# Minibinder design against a glyoxalase

The target is a glyoxalase from Marinibactrum halimedae.

Target sequence: MFNQEETIEMRLKAVPILRVMDVPTTKEFYGDFLGCQVDWEHYYEEGAPVYMQMSRNEFVVQLSENNRYREGSIIFVGVEGIEELHGELSQKHNLRQPPTISLTPWNTKQMEIFDPFGNLLRFNESVS

Starting binder sequence: KRILFKFNLNGGLSVELSLTREEFIKLLREEGFSEERIARYFAGEPMPEIIERIREKMKELASQ

Predicted structure:
């Protein structure tokens, strides 16, 4: 009876594609600083703009040097453990200083970080 | 000209794959992609489903 997941429900995944300008800077910010791993890099040919995916846990982003993508995307990132994340990032201050966590008018804790390309990562955790 | 992939296959295994267009088209056909979808790829349309399919293929081969 407890093994009655007989119907397959529709599942949706959203993966943003963020505009980036170079691979080393991308890997430094999303890899070395944010702790993401590179899942894959793809080039249509040598010297072509990269199309790549990086991830950490449920956080998955695709990143493209192709100028067809809009610059300055905003990504809301729901976090469980935002103080722990901030502490981790603060230990990497030789790369980048994270902002202080703030309390929003909607009773959430928030930390907003721009990547080097103008994309905004809005880390947010509800206070409950 | 060669099409390049770099994959992280989990467990710290990294694989680089370099294919001619002819080799890549053959691979896509074997994986069941339509000629229309293959043409869109070469027209520059981002097709992450193709990349993920190849990544899964590499994971499968690495597990043998």
């Amino acid at each position: 009876m407890f093994n009655q997941e007989e119907t397959i429900e529709m599942r949706l995944k959203a993966v943003p594609i963020l505009r980036v300008m170079d691979v080393p800077t991308t890997k430094e910010f999303y890899g070395d600083f944010l702790g993401c791993q590179v899942d894959w890099e793809h080039y249509y040919e040598e010297g072509a703009p990269v199309y790549m995916q990086m991830s950490r846990n449920e956080f998955v982003v695709q990143l493209s040097e192709n100028n067809r993508y809009r610059e300055g995307s905003i990504i809301f990132v729901g976090v469980e453990g935002i103080e722990e994340l901030h502490g981790e990032l603060s230990q990497k201050h030789n790369l980048r200083q994270p902002p202080t966590i703030s309390l929003t008018p909607w009773n959430t804790k928030q930390m907003e970080i721009f990547d080097p390309f103008g994309n905004l990562l809005r880390f947010n955790e509800s206070v409950s | 000209k060669r099409i390049l992939f770099k994959f992280n296959l989990n467990g710290g295994l990294s694989v680089e794959l370099s294919l001619t267009r002819e080799e890549f088209i053959k691979l896509l056909r074997e994986e069941g992609f339509s000629e229309e979808r293959i043409a869109r790829y070469f027209a520059g349309e981002p097709m992450p489903e193709i990349i993920e399919r190849i990544r899964e293929k590499m994971k499968e081969l690495a597990s043998q």

All structures and outcomes here are computed predictions, and no binding has been measured.

## 1. Position 46

With histidine in place of Pro46, the binder is predicted to bind better than the starting design. Proline in this loop touches only the target's Tyr51. Histidine keeps that contact, reaches the target's Ile17 and hydrogen-bonds to its Ser64. A ring with polar nitrogens probably suits this partly greasy, partly polar patch. This variant becomes the reference, the best design so far, on which further swaps are made.

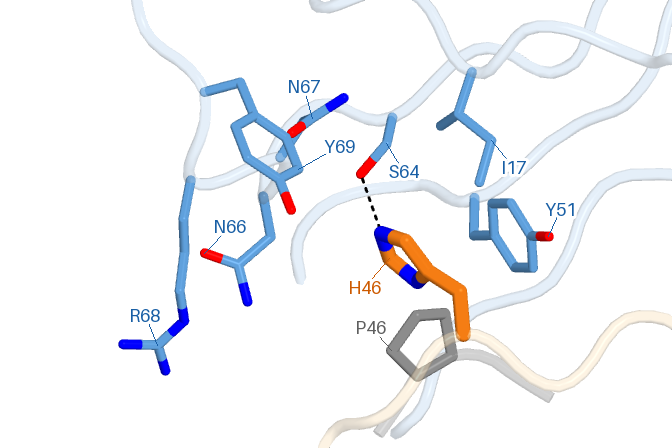
Histidine (orange) in place of the binder's Pro46 (gray), with target residues in blue, including Ile17, Tyr51 and Ser64. In every panel, a dashed line is a polar contact in that particular model; only those that persist from model to model count as bonds in the text.

## 2. Positions 42 and 55

Methionine in place of Phe42 and threonine in place of Arg55 give a design predicted to bind worse than the reference. Neither residue at 42 touches the target consistently. Arg55 rests against the target's Asp39, which the shorter threonine only grazes. The binder also loses backbone-directed hydrogen bonds from Arg2 and Asn8, despite a new salt bridge from Lys1 to the target's Glu45. Weaker strand pairing may be the cost, but neither swap can be singled out, and both are dropped.

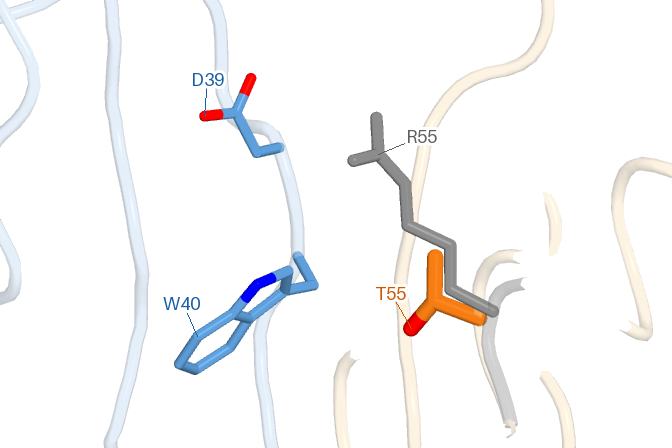
Threonine in place of the binder's Arg55, beside target Asp39 and Trp40.

## 3. Positions 4, 41, 51 and 55

This trial puts glutamine in place of Leu4, isoleucine in place of Tyr41, leucine in place of Ile51 and valine in place of Arg55. It is predicted to bind far worse, and the model cannot place it reliably. The old residues touch the target's Asp39, Trp40, His42, Tyr43, Tyr44 and Tyr51, so much of the interface is disturbed at once. The reference stays.

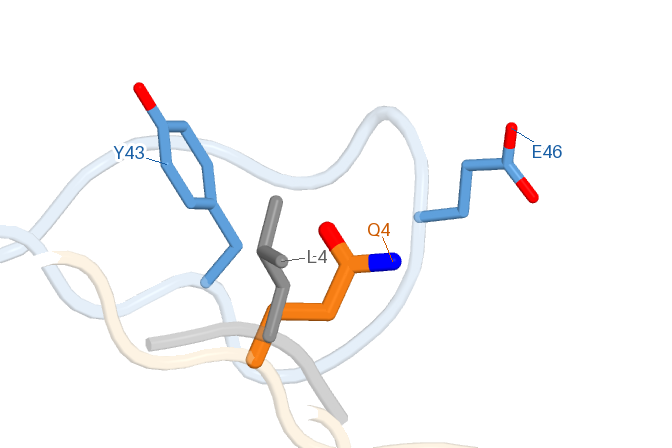
Glutamine in place of the binder's Leu4, near target Tyr43 and Glu46.

## 4. Position 51

Leucine in place of Ile51, alone, is predicted to bind far worse and is discarded. Both side chains sit on the third helix against the target's Trp40, His42 and Tyr51, so the contacts do not explain the drop. The isomers branch at different carbons, and this aromatic cluster may need isoleucine's exact shape. This swap could account for much of trial 3's loss.

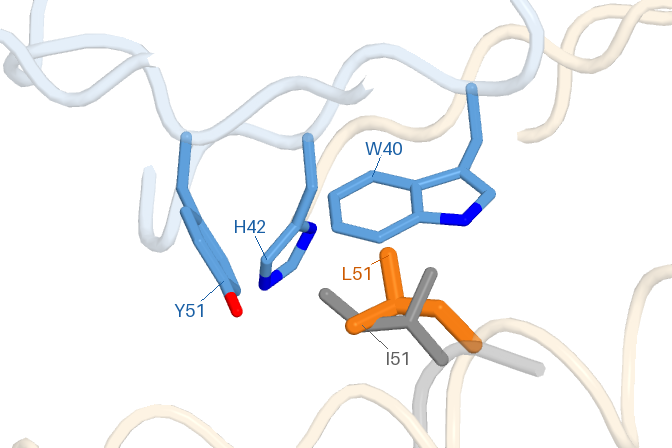
Leucine in place of the binder's Ile51, among target Trp40, His42 and Tyr51.

## 5. Position 4

The design with threonine in place of Leu4 is predicted to bind worse. It keeps the first strand's backbone pairing and contact with the target's Tyr43, and even adds a backbone hydrogen bond to the target's His42. A small polar side chain probably covers the tyrosine ring less well than leucine, which is retained.

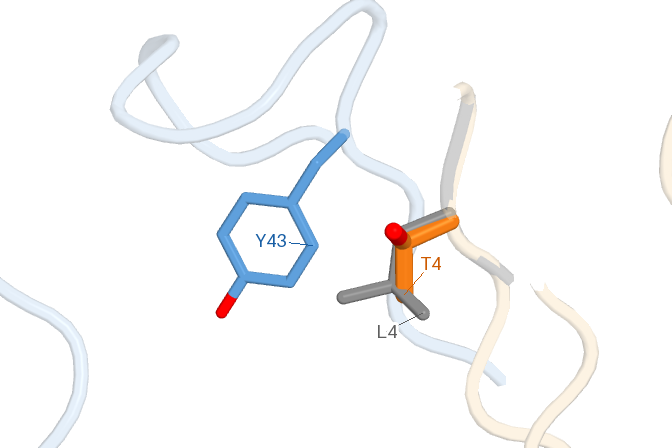
Threonine in place of the binder's Leu4, next to target Tyr43.

## 6. Positions 4, 41, 46 and 55

Asparagine in place of Leu4, phenylalanine in place of Tyr41, phenylalanine in place of His46 and tyrosine in place of Arg55 are together predicted to bind far worse. No dependable pose emerges. The phenylalanines cannot make the side-chain hydrogen bonds that their predecessors form with the target's His42 and Ser64, and position 4 turns polar. Any of these changes could contribute, and none is kept.

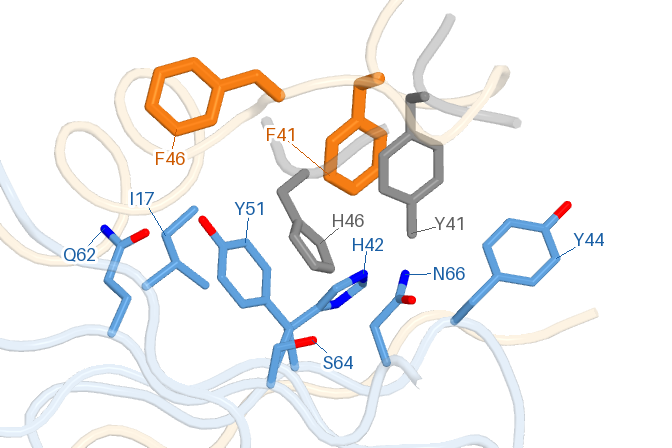
Phenylalanines in place of the binder's His46 and Tyr41, with target residues including His42, Tyr44, Tyr51 and Ser64.

## 7. Positions 8 and 52

With lysine in place of Asn8 and serine in place of Glu52, the binder is predicted to bind far worse, and its position on the target is uncertain. In the reference, Asn8 hydrogen-bonds to the backbone of the target's Val38 and Asp39, while Glu52 hydrogen-bonds to its Trp40. Changing side-chain length at both sites may put these partners out of register. The pair is set aside.

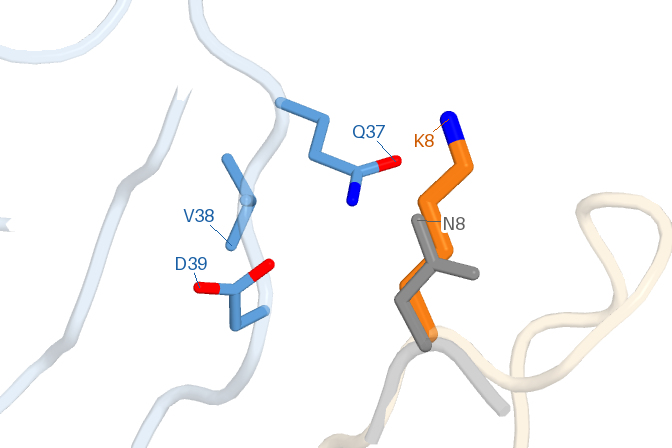
Lysine in place of the binder's Asn8, near target Gln37, Val38 and Asp39.

## 8. Position 8

Proline in place of Asn8 is predicted to bind worse. The hydrogen bonds to the target's Val38 and Asp39 disappear, leaving only a packing contact with Val38. Proline has neither a backbone NH nor a side-chain amide, so it likely loosens this end of the strand pairing. Asn8 stays.

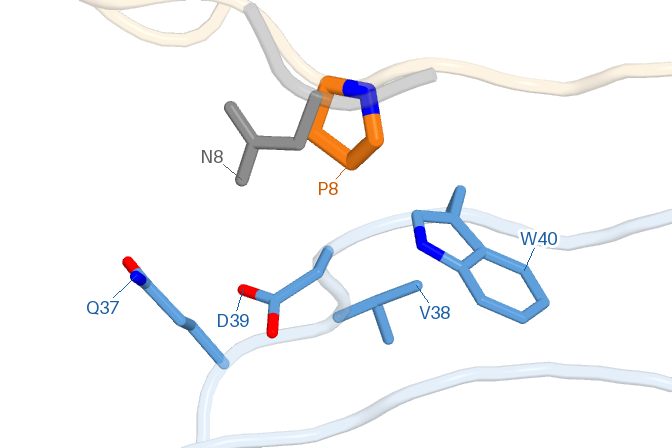
Proline in place of the binder's Asn8, alongside target Gln37 to Trp40.

## 9. Positions 4 and 7

A variant with lysine in place of Leu4 and leucine in place of Phe7 is predicted to bind far worse. The model finds no trustworthy placement for it. The original residues lie against the target's Tyr43 and Trp40, respectively, so the first strand may lose its grip on both rings. The reference is unchanged.

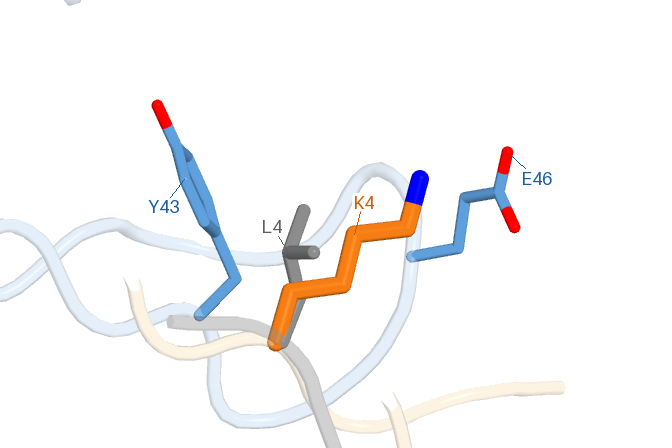
Lysine in place of the binder's Leu4, near target Tyr43 and Glu46.

## 10. Positions 2, 5, 41 and 51

Here the binder has tyrosine in place of Arg2, glutamine in place of Phe5, isoleucine in place of Tyr41 and threonine in place of Ile51. It is predicted to bind far worse, with no credible pose. Arg2 pairs through its backbone with the target's Glu46, and the other replaced residues all touch the target's His42. Stripping large side chains from around that histidine is a plausible cause, and the swaps are abandoned.

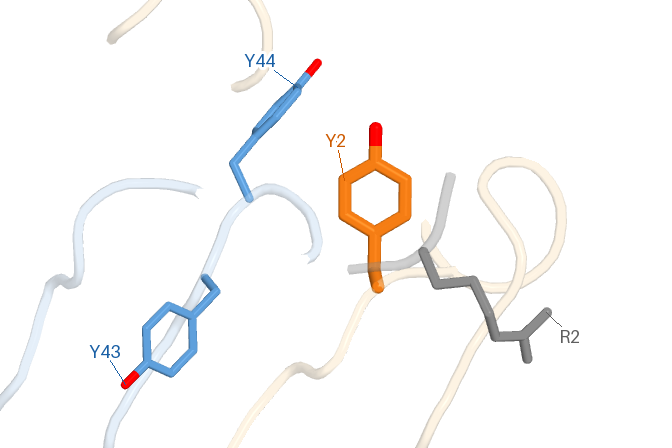
Tyrosine in place of the binder's Arg2, with the variant laid onto the reference's pose near target Tyr43 and Tyr44.

## 11. Position 7

On its own, leucine in place of Phe7 is predicted to bind far worse. Phenylalanine sits against the target's Trp40, whereas leucine only brushes Trp40 and Asp39. The binder's Glu52 also loses its hydrogen bond to Trp40, and Arg55 shifts from Asp39 to that tryptophan. A broad aromatic ring seems necessary here, which could also explain trial 9. Phe7 remains.

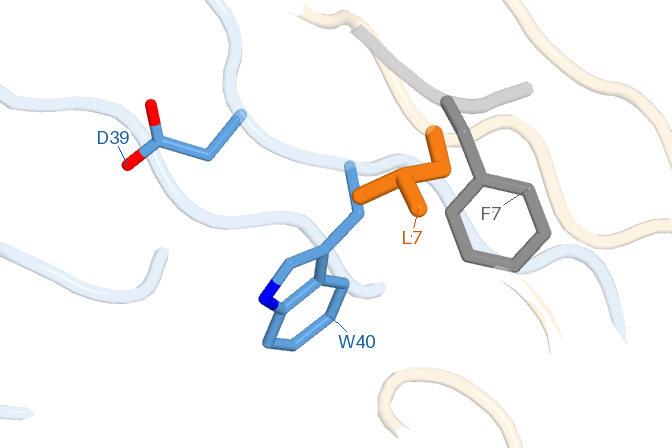
Leucine in place of the binder's Phe7, beside target Asp39 and Trp40.

## 12. Positions 10 and 42

Lysine in place of Asn10 and leucine in place of Phe42 yield a design predicted to bind better. Neither position, in a loop and the second helix respectively, holds a lasting contact with the target before or after. Elsewhere, the binder's Lys1 gains a salt bridge to the target's Glu45 and Tyr41 gains a backbone hydrogen bond to the target's Tyr44, while Arg2 loses its backbone pairing. The benefit appears indirect and cannot be assigned to either swap. Both enter the reference.

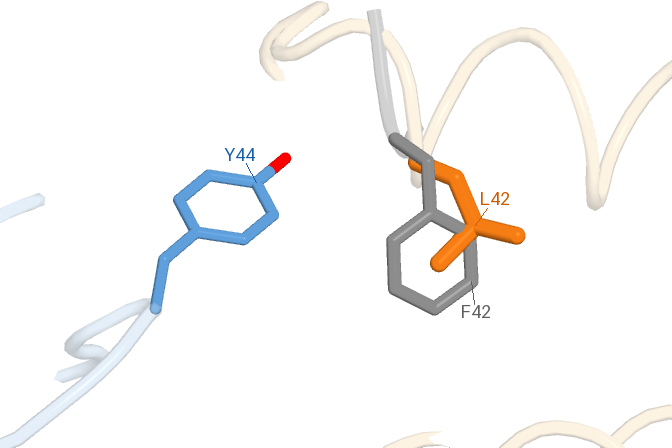
Leucine in place of the binder's Phe42, near target Tyr44.

## 13. Positions 6, 48, 51 and 52

The combination of alanine in place of Lys6, glutamate in place of Pro48, valine in place of Ile51 and leucine in place of Glu52 is predicted to bind far worse. Ala6 preserves the pairing with the target's Glu41. Glu48 hydrogen-bonds to the target's Gln62 but gives up proline's contact with Tyr51. Val51 no longer reaches the target's His42, and Leu52 cannot hydrogen-bond to its Trp40. New backbone hydrogen bonds elsewhere apparently fail to offset a poorer fit to the aromatic cluster, so nothing carries forward.

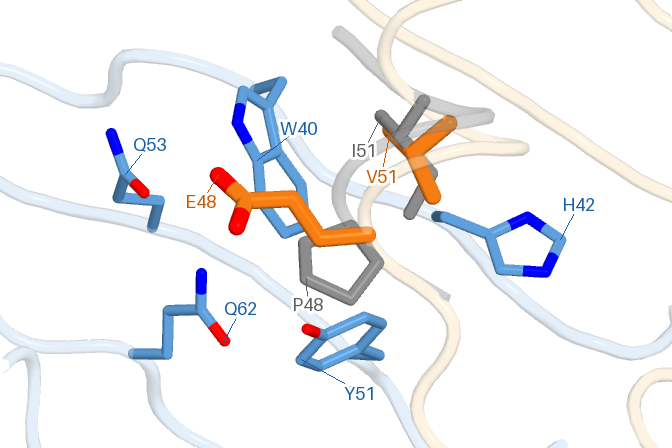
Glutamate in place of the binder's Pro48 and valine in place of Ile51, with target Trp40, His42, Tyr51, Gln53 and Gln62.

## 14. Position 28

With alanine in place of Leu28, the design is predicted to bind better and becomes the reference. This first-helix position makes no regular contact with the target in either form, so the interface offers no explanation. Alanine favors helices and might help the binder's own fold.

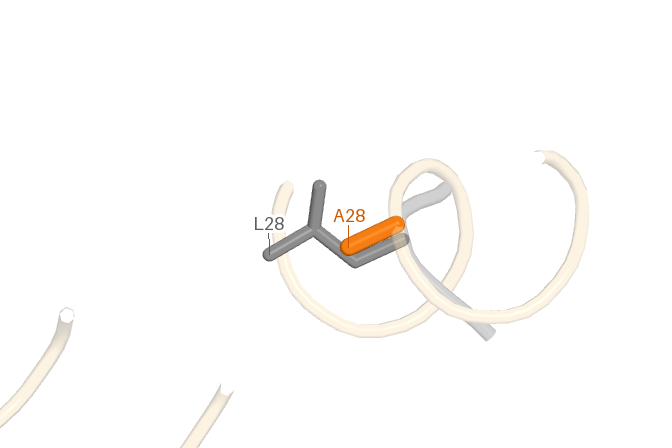
Alanine in place of the binder's Leu28, with no target residue close enough to draw.

## 15. Position 47

Aspartate in place of Met47 is predicted to bind far worse, leaving the model unsure where the binder sits. Methionine only skims the target's Tyr51, too little to explain the loss. It lies between the binder's His46 and Pro48, however, and a short, charged side chain may unsettle the loop that positions them. Met47 is kept.

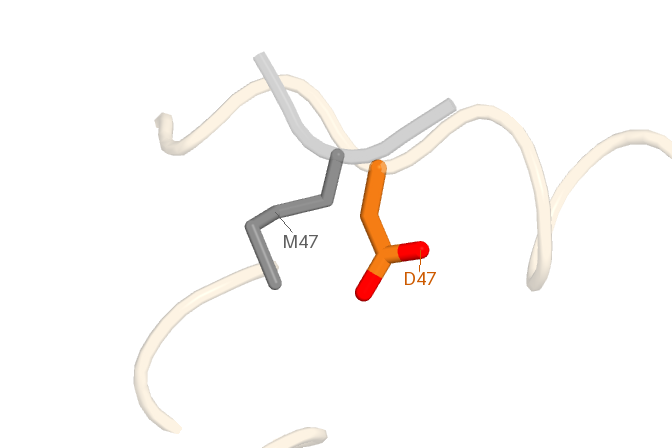
Aspartate in place of the binder's Met47, with no target residue near enough to show.

## 16. Positions 4, 24, 55 and 59

This trial has isoleucine in place of Leu4, leucine in place of Phe24, lysine in place of Arg55 and glutamate in place of Lys59. The result is predicted to bind better. Ile4 keeps the pairing and contact with the target's Tyr43 and also touches its Glu46, while the binder's Ile3 now meets the target's His42. Isoleucine is both hydrophobic and well suited to strands, which may help, though no swap is isolated. Positions 24 and 59 stay off the interface. Lys55 only grazes the target's Asp39 and Trp40, so close contact there seems dispensable. All of these swaps join the reference.

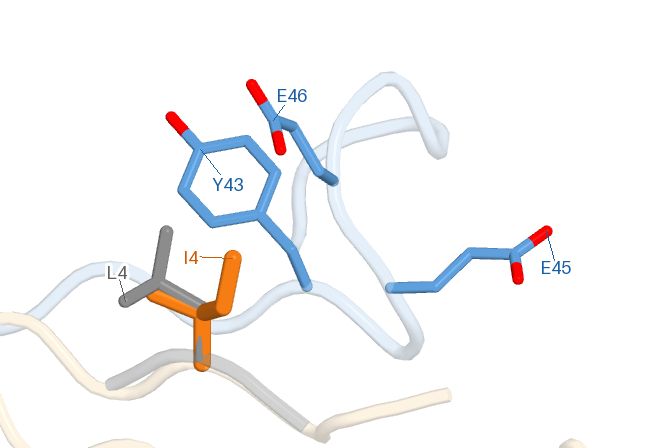
Isoleucine in place of the binder's Leu4, with target Tyr43, Glu45 and Glu46.

## 17. Position 5

Glutamine in place of Phe5 is predicted to bind worse. It still touches the target's His42, and the binder's Lys1 gains a salt bridge to the target's Glu45, so the contacts alone do not account for this. A flat, nonpolar ring may fit the histidine or support the binder's core better than a flexible amide. Phe5 stays.

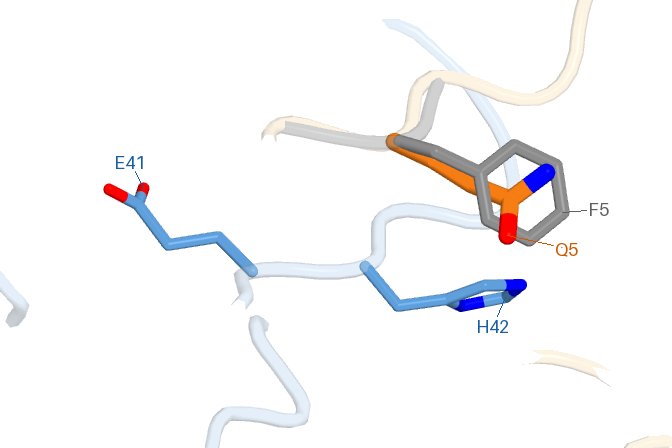
Glutamine in place of the binder's Phe5, beside target Glu41 and His42.

## 18. Positions 13, 41, 44 and 46

With isoleucine in place of Leu13, phenylalanine in place of Tyr41, arginine in place of Gly44 and aspartate in place of His46, the binder is predicted to bind worse. Position 13 stays clear of the target. Phe41 still touches the target's His42 and Tyr44 but hydrogen-bonds to neither. Arg44 lies against the target's Tyr44 and forms a salt bridge with its Glu45. Asp46 keeps the target's Tyr51 and Ser64 and adds a hydrogen bond to Tyr69, but loses Ile17. The losses at 41 and 46 may outweigh the new polar contacts, and the reference stands.

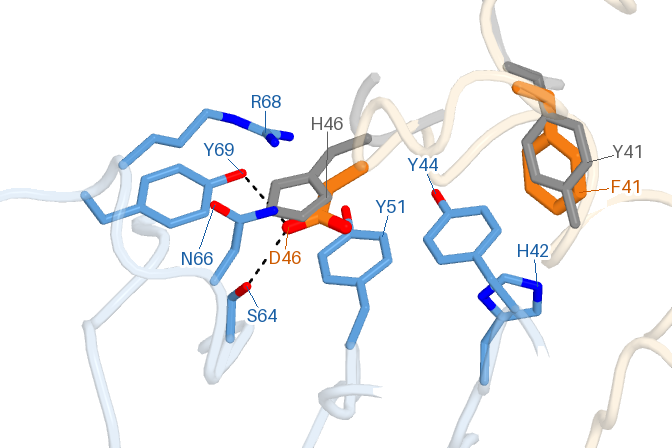
Aspartate in place of the binder's His46 and phenylalanine in place of Tyr41, with target residues including His42, Tyr44, Tyr51, Ser64 and Tyr69.

## The best design

The design from trial 16 is the best overall, combining the swaps of trials 1, 12, 14 and 16. It is predicted to bind far better than the start, with a confidently modelled interface.

Final sequence: KRIIFKFNLKGGLSVELSLTREELIKLAREEGFSEERIARYLAGEHMPEIIERIKEKMEELASQ

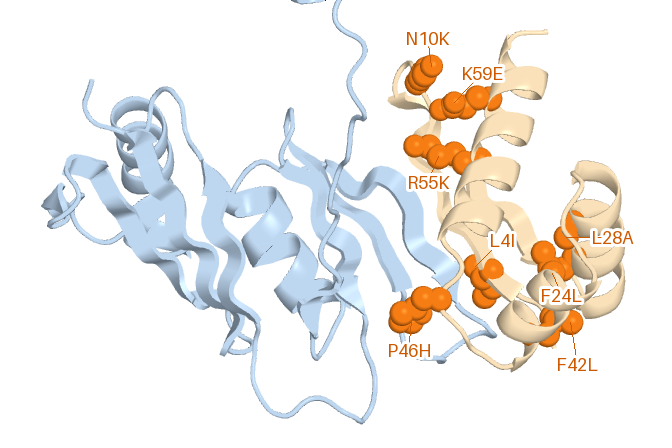
The final complex, with the target in pale blue, the binder in pale orange and side chains that differ from the start as orange spheres.

## What this target wants

The predictions favor a binder strand that pairs with the target's backbone from Val38 to Tyr43, through binder positions 4, 6 and 8. They favor a branched hydrophobic residue at 4 against the target's Tyr43, phenylalanines at 5 and 7 against its His42 and Trp40, and asparagine at 8.

Beside that strand, the models prefer isoleucine at binder position 51 among the target's Trp40, His42 and Tyr51, and histidine at 46 reaching its Ile17 and Ser64. The binder's Tyr41, Pro48 and Glu52 look worth keeping, although they are changed only in combinations. Binder positions away from the interface, such as 28, can also improve predicted binding.

The predictions argue against polar side chains at binder positions 4 and 5, leucine at 7 or 51, proline at 8 and aspartate at 47. Extra hydrogen bonds and salt bridges do not rescue predicted binding in designs that appear to fit the target's aromatic residues less well.